The starting design is an antibody Fv modelled against a DUF3203 family protein from Gammaproteobacteria. Its VH CDR-H2 lies across the target's strands, while VL and CDR-H3 meet a helix. All structures and binding outcomes here are computed; none comes from an experiment.

Target: MARKHFEHYEAISSAVPADDAFEAVIAVKRRDSDENAHVIKVANGRRYDLASEADVAAEAALTKVREVSDDGELIWEENAV

Starting design: VH: QVQLKESGPGLVAPSQSLSITCTVSGFSLTENHVHWVRQPPGKGLEWLGMMFAFGETSYNSALKSRLSISKDNSKSQVFLKMNSLQTDDTAMYYCASMEIVSPYVIRYWGQGTSVTVSS VL: DIVMTQSPSSLAMSVGQKVTMNCKSSQSLFLELKNKNYLAWYQQKPGQSPKLLIYFASNLESGVPDRFIGSGSGTDFTLTISSVEAEDLADYFCQQTENMPFTFGGGTKVEIK

Folding the sequences together gives this model.
């Protein structure tokens, strides 16, 4: 798991259980909120056999997040260089 | 500083349900995972499940049909419910915190609450 | 589920002796992409809650004496107490965090003669 800070949000990479497998997610939360983070599936919703593998995939996805919008949506780095 | 404290019924009759409350201080339930672990007298540790900081849950597969974990962030409380208790569910029940980030370790433990299932 | 097996189940040592205990997992705990083994060691003194000693197989937790040494990789891990002290009377547990459920070993009881 890794953490990345943005102006109004923090974002955290994680593995979460999905049936008999694991999914890679990014959880986004406003810094001063008492509410649970909003969980966003990443890595195209791919399922992983090991929680550690899903966690690595989520962390890799987090490195590509440029910004979190005011609505808590992920804004990804540009594909064009 | 960081503290966890379990509160449970002590004595439960067979076939009844167990409810334990974990009250935490020194950290936010939106920024830490909370695990439930039990230990029968004189025996080892058994992982029961966890409440993610994000609200997701994960359960020990052997016990999943009987377990429910929930939380109330504003009260700093995590709840364990276990149904259909039998005498071999007699144990010390712990709640414990895990940091959201690496390393994936249970760093702080509550003192535990003893639960006896007796007819 | 990943099964964790500890040996021996108990041992007794005099102060100053070296204590060695083993933990074996049913599948590898080594994640190549992180170069880490997802294994922790806990100490539980009589009447107390468990206390973290070692994480990632060999990393010493802050405040833990350096006589505690974790080693091993993959499926075979060792906790060594280089020179045991009277206060080390405890049960010792390994735990894997490679996959949920995060299972524990059965423990090793260390007694001081």
């Amino acid at each position: 798991m890794a953490r990345k800070h943005f102006e109004h949000y923090e974002a955290i990479s994680s593995a979460v259980p999905a049936d008999d497998a694991f999914e890679a997610v990014i959880a986004v939360k406003r810094r001063d909120s008492d509410e649970n983070a909003h969980v966003i599936k990443v890595a195209n919703g791919r399922r992983y056999d090991l929680a550690s593998e899903a966690d690595v995939a989520a962390e890799a996805a987090l490195t590509k997040v440029r910004e979190v919008s005011d609505d808590g949506e992920l804004i990804w780095e540009e594909n064009a260089v | 500083q960081v503290q966890l404290k379990e509160s449970g019924p002590g004595l439960v009759a067979p076939s009844q349900s167990l409810s334990i409350t974990c009250t935490v201080s020194g950290f936010s339930l939106t920024e830490n995972h909370v695990h439930w672990v039990r230990q029968p007298p004189g025996k080892g540790l058994e992982w029961l499940g966890m409440m993610f900081a994000f609200g997701e849950t994960s359960y020990n597969s052997a016990l999943k049909s009987r377990l429910s974990i929930s939380k109330d962030n504003s009260k700093s409380q995590v709840f364990l419910k276990m149904n259909s208790l039998q005498t071999d569910d007699t144990a010390m029940y712990y709640c414990a915190s895990m940091e959201i980030v690496s390393p994936y370790v249970i760093r702080y433990w509550g003192q535990g609450t003893s639960v006896t299932v007796s007819s | 589920d990943i099964v964790m097996t500890q040996s021996p189940s108990s041992l007794a040592m005099s102060v100053g002796q070296k204590v060695t205990m083993n933990c074996k997992s049913s599948q590898s705990l080594f994640l190549e992409l992180k170069n880490k083994n997802y294994l922790a060691w806990y100490q539980q003194k009589p009447g107390q809650s468990p206390k973290l000693l070692i994480y990632f197989a060999s990393n010493l937790e802050s405040g833990v004496p350096d006589r505690f040494i974790g080693s091993g990789s993959g499926t075979d891990f060792t906790l060594t107490i280089s020179s045991v002290e009277a206060e080390d009377l405890a049960d010792y547990f390994c735990q894997q965090t490679e996959n949920m459920p995060f299972t524990f070993g059965g423990g090793t009881k260390v007694e001081i003669k």

Numbering runs sequentially along each chain. Binder residues are marked VH or VL, and unmarked residues belong to the target. Each design mutates the template, the best design so far.

## Design 1

In CDR-H3, VH Val101 grazes Met1, Ala2 and Arg3, while VH Tyr104 touches Met1 and hydrogen-bonds to Asp55. Can VH V101L with Y104F out-bind the starting template?

Prediction: Yes, and it becomes the template. VH Leu101 reaches Arg3, and VH Phe104 packs against Ala51, Ser52 and Asp55. Added packing may outweigh the lost hydrogen bond.

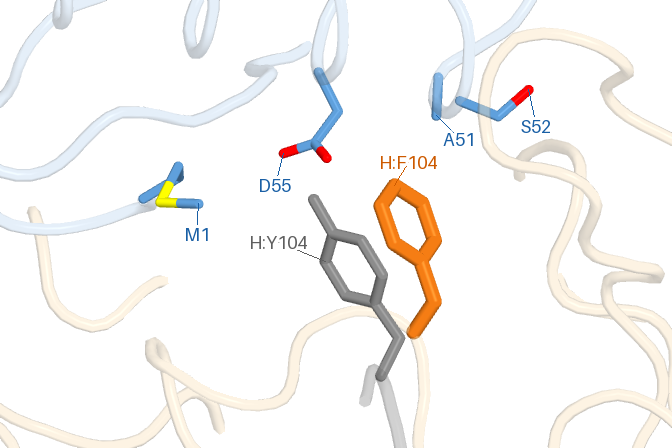
VH Y104F beside Met1, Ala51, Ser52 and Asp55, with the old side chain gray, the new orange and the target blue. Dashes in these pictures mark polar contacts in a single prediction; the text follows the consensus of the predictions, so the two can differ.

## Design 2

VH Ala53 grazes Asn36, VL Leu31 touches Ser52 and Val56, and VL Glu98 touches Leu50 and hydrogen-bonds to Ser52. Does VH A53F with VL L31Y and E98D hold the target more firmly?

Prediction: No, far less firmly. VH Phe53 reaches Ile12 and Ala27, but VL Tyr31 loses Ser52 and VL Asp98 loses Leu50. Thinner packing around the helix may contribute.

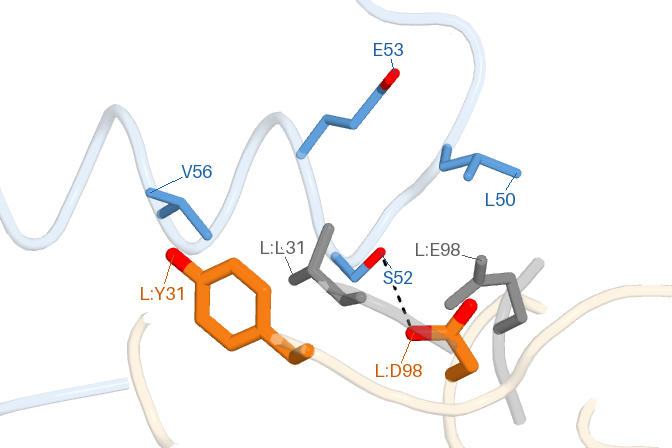
VL E98D and L31Y beside Leu50, Ser52, Glu53 and Val56.

## Design 3

VH Glu31 forms a salt bridge with Lys29 near Glu10, VH Phe52 covers Val16 and Pro17, and VH Phe104 meets the helix. Where does VH E31Q, F52Y and F104H stand against the template?

Prediction: Far behind. VH Gln31 hydrogen-bonds to Arg3 and Glu10, VH Tyr52 to Ala15's backbone, and VH His104 to Asp55. These bonds apparently cannot repay the lost salt bridge and packing on Val16 and Ala51.

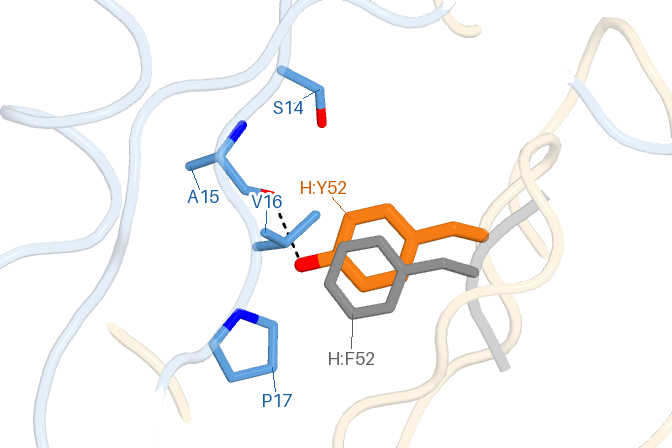
VH F52Y beside Ser14, Ala15, Val16 and Pro17.

## Design 4

VH Glu31 pairs with Lys29, VH Phe54 covers Ser14, Ala27 and Val39, and VL Leu33 touches Val56. Is binding better after VH E31D and F54I with VL L33V?

Prediction: No, much worse. The pose shifts, VH Asp31 pairs with Arg3, and VL Val33 keeps Val56. VH Ile54 retains only Ala27, perhaps covering the strands less well than a ring.

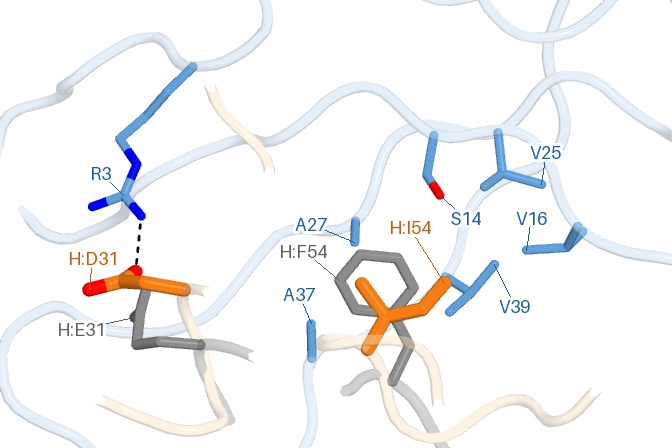
VH F54I and E31D with Arg3, Ser14, Ala27 and Val39.

## Design 5

VH Ser58 rests on Pro17, while VH Val105 has no steady target contact. Can VH S58A with V105A beat the template?

Prediction: No, it falls short. VH Ala58 only grazes Pro17, and VH Phe104 loses its helix contacts. VH Val105 may have been supporting its neighbour.

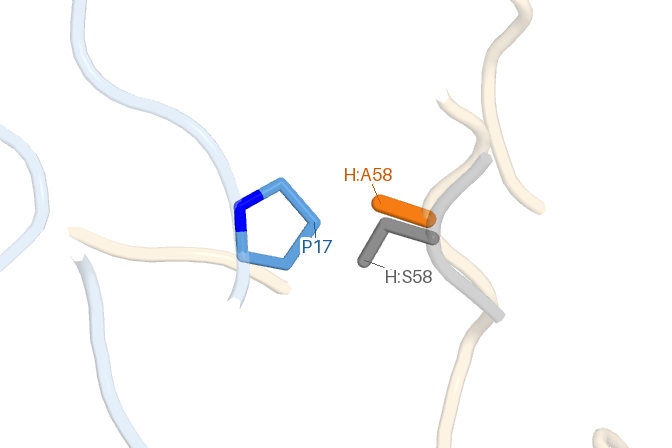
VH S58A beside Pro17.

## Design 6

VH Asn32 has no steady contact, VH Ala53 grazes Asn36, and VL Glu98 meets Leu50 and Ser52. Does VH N32Y and A53S with VL E98I tighten binding?

Prediction: Yes, and this becomes the template. VL Ile98 packs on Leu50 and holds Ser52 through its backbone, VH Tyr32 grazes Arg3, and VH Ser53 brushes Ile12 and Asn36. Removing charge beside Leu50 may help, though no mutation is tested alone.

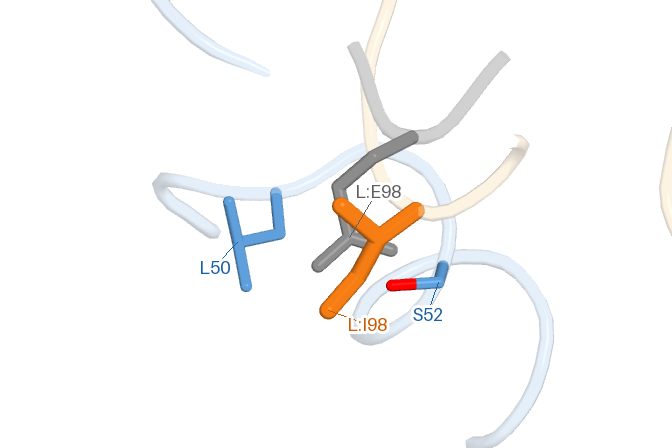
VL E98I beside Leu50 and Ser52.

## Design 7

VH Ser53 brushes Ile12 and Asn36, VH Leu101 now lacks steady contact, and VL Ile98 holds Leu50 and Ser52. How does VH S53L and L101V with VL I98F compare?

Prediction: About level, so the template stays. VH Leu53 packs on Ile12, VH Val101 grazes Met1, and VL Phe98 preserves the existing contacts. Backbone hydrogen bonds need no particular side chain, which may explain the tolerance.

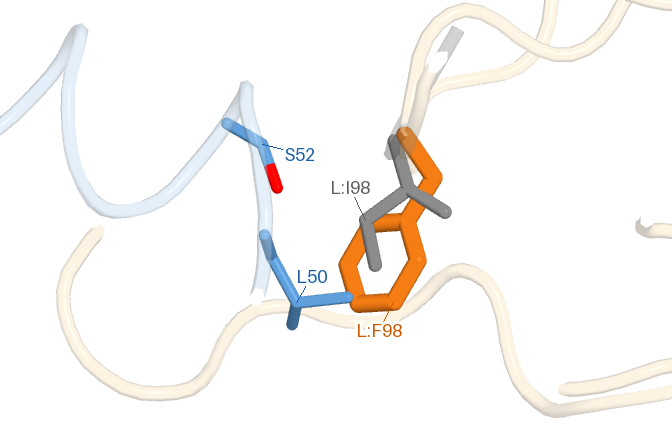
VL I98F beside Leu50 and Ser52.

## Design 8

VH Glu31 touches Glu10 and bonds to Arg3 through its backbone, VH His33 touches Met1 and hydrogen-bonds to Ser14, and VH Ser58 meets Pro17. Is binding better after VH E31R, H33L and S58W?

Prediction: No, far worse. VH Trp58 spreads over Ala15, Pro17 and Ala51, but VH Leu33 loses Ser14 and VH Arg31 crowds Arg3. Charge repulsion and lost hydrogen bonds plausibly contribute.

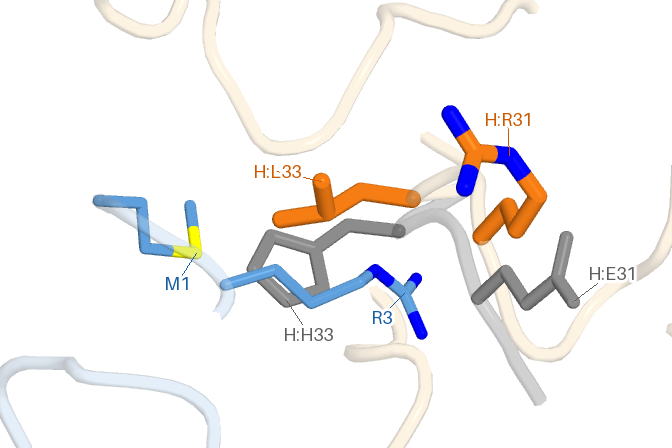
VH E31R and H33L near Met1 and Arg3, with the old binder laid onto the new pose.

## Design 9

VH Thr30 touches Lys29 and Asp34, VH Glu31 holds Arg3, and VL Ile98 holds Leu50 and Ser52. Can VH T30N and E31R with VL I98Y out-bind the template?

Prediction: No, it falls far short. VH Asn30 trades Asp34 for a bond to Ser33's backbone, and VL Tyr98 loses the Ser52 bonds. VH Arg31 again sits near Arg3, suggesting repulsion.

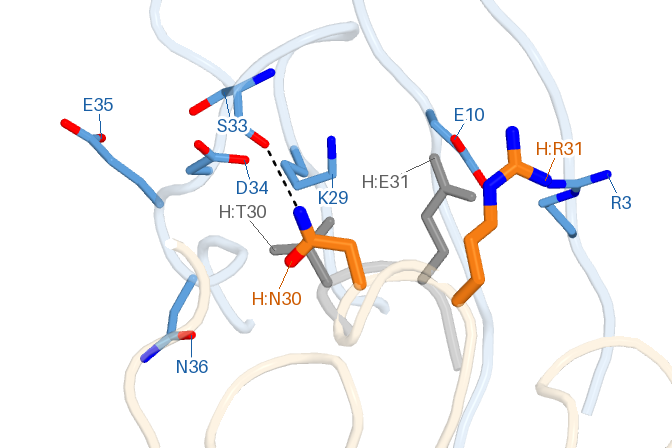
VH T30N and E31R near Arg3, Glu10, Lys29, Ser33 and Asp34.

## Design 10

VH Phe52 packs on Pro17, VH Pro103 grazes Asp55, and VL Leu33 grazes Val56. Does VH F52I and P103A with VL L33F grip more firmly?

Prediction: No, far less firmly. VL Phe33 packs on Val56, but VH Ile52 merely brushes the strand and VH Ala103 has no steady contact. Losing the aromatic ring or proline's stiffness could be responsible.

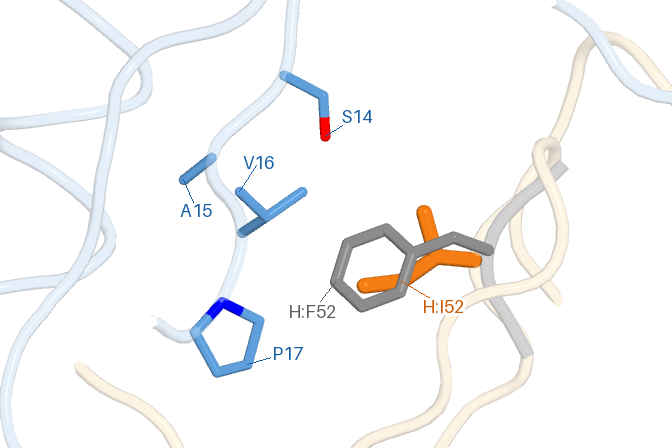
VH F52I beside Ser14, Ala15, Val16 and Pro17.

## Design 11

VL Leu31 touches Ser52 and Glu53, and VL Met100 touches Phe22 and Ala51. Where does VL L31V with M100L stand?

Prediction: Far behind the template. VL Val31 keeps only Ser52, and VL Leu100 only Phe22. Shorter reach may matter, though these small losses hardly explain so large a drop.

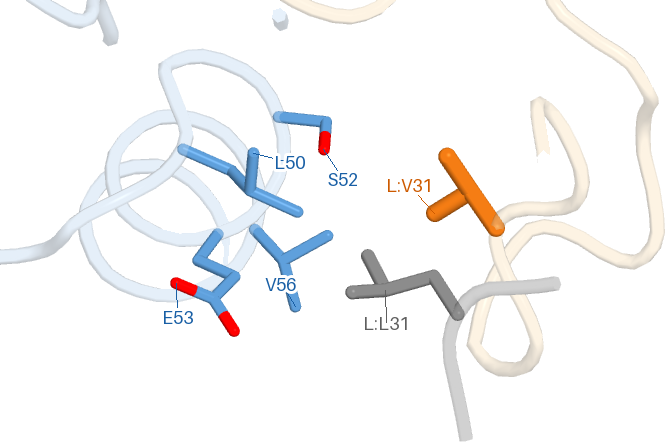
VL L31V beside Leu50, Ser52, Glu53 and Val56.

## Design 12

VH Thr30 touches Lys29 and Asp34, VH Glu56 touches Val16, and VH Ser58 touches Pro17. Is binding better after VH T30V, E56Y and S58A?

Prediction: Better, yes, and this becomes the template. VH Val30 adds Glu35, VH Tyr56 adds Val39, and VH Ala58 keeps Pro17. A ring probably suits those valines better than a carboxylate, although the credit cannot be divided.

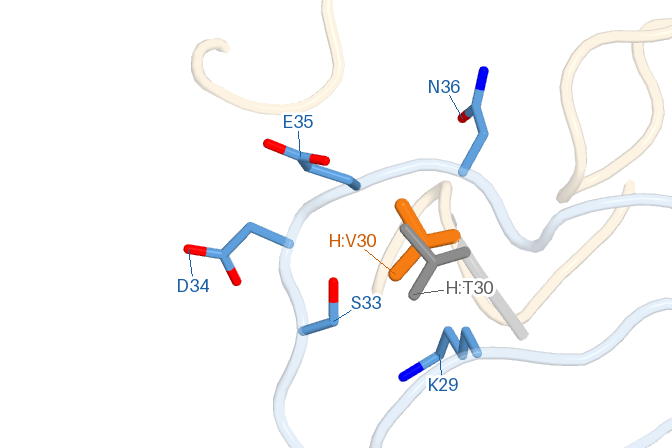
VH T30V beside Lys29, Asp34 and Glu35.

## Design 13

VH Val30 meets Lys29, Asp34 and Glu35, VH Phe104 meets Ala51 and Asp55, and VL Ile98 holds Leu50 and Ser52. Can VH V30M and F104L with VL I98W beat the template?

Prediction: No, it falls far short. VH Met30 and VL Trp98 keep their partners, but VH Leu104 leaves the helix for Met1. That lost packing is a plausible cause.

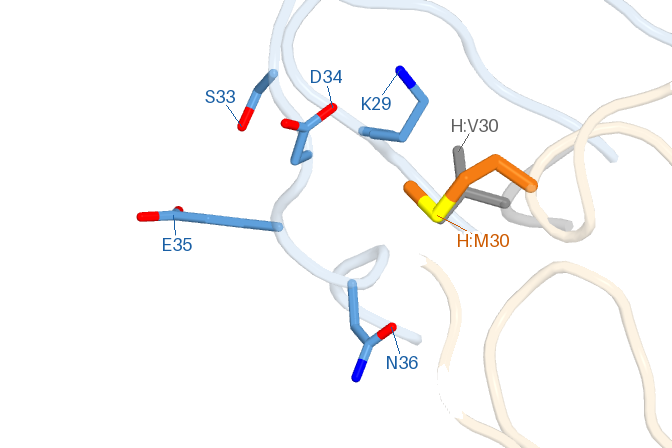
VH V30M beside Lys29, Asp34 and Glu35.

## Design 14

VH Ile100 packs on Met1, which VH Leu101 only grazes. Does VH I100V with L101S hold the target more firmly?

Prediction: No, about as firmly, and the template stays. VH Val100 switches to Ile12, while VH Ser101 still grazes Met1. Position 101 seems to contribute little here.

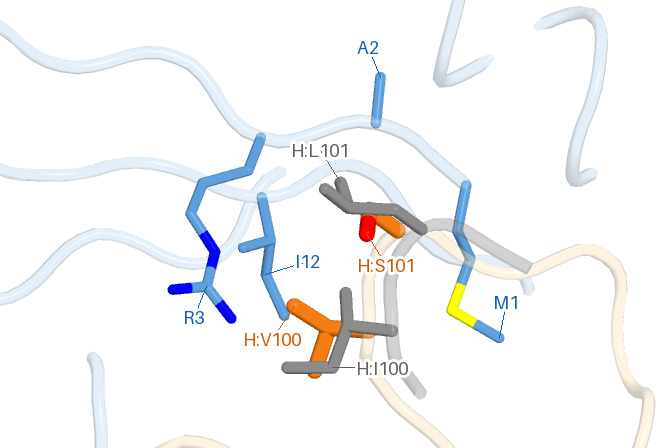
VH I100V and L101S near Met1, Ala2, Arg3 and Ile12.

## Design 15

VL Lys34 touches Val56 and forms a salt bridge with Glu59, while VL Ile98 holds Leu50 and Ser52. Where does VL K34S with I98Y stand?

Prediction: Roughly level, leaving the template unchanged. VL Ser34 only grazes Val56, and VL Tyr98 keeps both partners. The salt bridge appears dispensable, and I98Y alone is unlikely to explain Design 9.

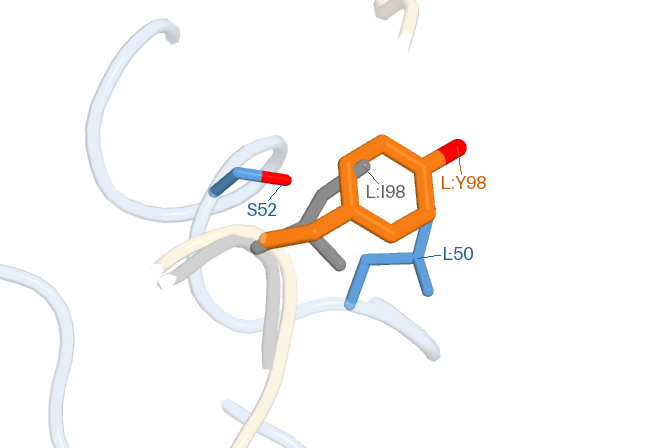
VL I98Y beside Leu50 and Ser52.

## Design 16

VH Phe54 covers Ile12, Ser14, Val16, Ala27, Ala37 and Val39. VL Asn99 touches Phe22 and Leu50 and hydrogen-bonds to the backbone of Asp49 and Ala51. Is binding better after VH F54V with VL N99V?

Prediction: No, far worse, and the complex cannot be placed reliably. No new contacts can be read, but valine offers neither the ring's breadth nor the amide's hydrogen bonds.

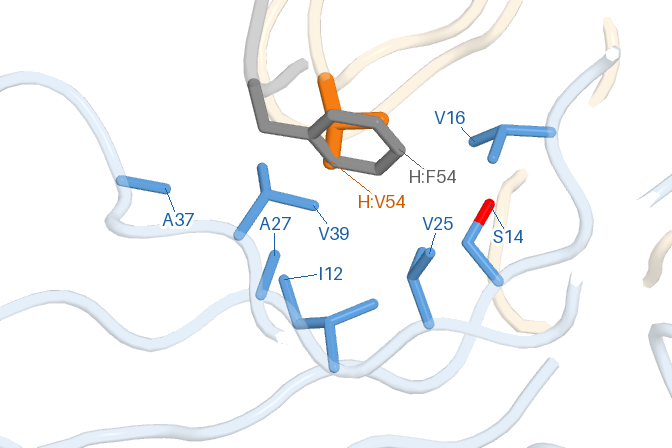
VH F54V with Ile12, Ser14, Val16, Ala27, Ala37 and Val39.

## Design 17

VH Glu31 holds Arg3, VH Phe54 covers the strands, and VH Gly55 grazes Asn36. Can VH E31D, F54Y and G55F out-bind the template?

Prediction: No, it falls far short. VH Asp31 loses steady contact, VH Tyr54 hydrogen-bonds to Ser14 but loses Ile12 and Ala37, and VH Phe55 meets Asn36. The hydroxyl may suit this greasy patch poorly, or replacing glycine may strain the loop.

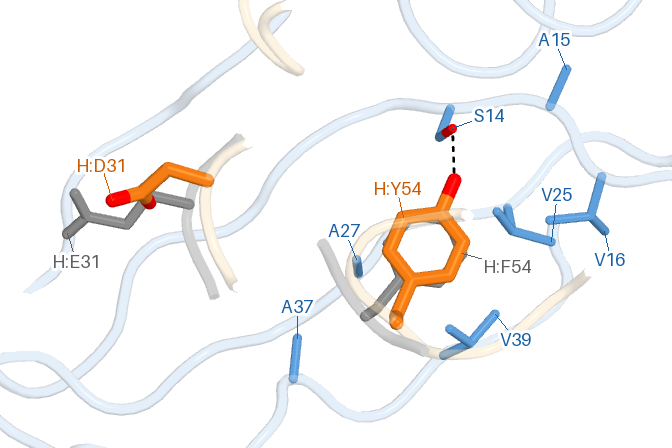
VH F54Y and E31D, with Ser14, Val16, Ala27, Ala37 and Val39 drawn.

## What the predictions favor

Design 12 is the best overall, predicted to bind far better than the start, with a confidently modelled interface. It carries VH T30V, N32Y, A53S, E56Y, S58A, V101L and Y104F, plus VL E98I.

Final design: VH: QVQLKESGPGLVAPSQSLSITCTVSGFSLVEYHVHWVRQPPGKGLEWLGMMFSFGYTAYNSALKSRLSISKDNSKSQVFLKMNSLQTDDTAMYYCASMEILSPFVIRYWGQGTSVTVSS VL: DIVMTQSPSSLAMSVGQKVTMNCKSSQSLFLELKNKNYLAWYQQKPGQSPKLLIYFASNLESGVPDRFIGSGSGTDFTLTISSVEAEDLADYFCQQTINMPFTFGGGTKVEIK

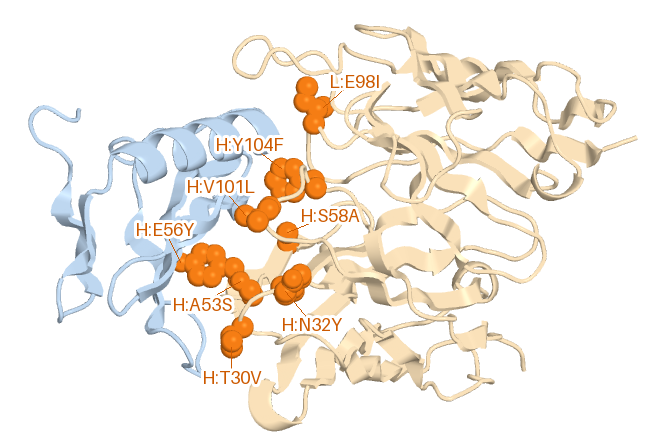
The final complex, with the target pale blue, the binder pale orange and side chains changed from the start as orange spheres.

The predictions favor aromatic cover of the target's strands: VH Phe52 on Val16 and Pro17, VH Phe54 across the patch including Ile12, Ala27 and Val39, and VH Tyr56 beside them. Around the helix, they favor VH Phe104, VL Leu31 and VL Met100, an uncharged, hydrophobic VL 98 against Leu50, and VL Asn99 bonding to the target's backbone. Near the Lys29 loop and Arg3, they favor VH Val30 and Glu31.

VH 101 and VL 34 appear tolerant. The changes to avoid are positive charge at VH 31 and smaller or more polar replacements for the phenylalanines at VH 52, 54 and 104. Because mutations always come in groups, each of these preferences remains an inference.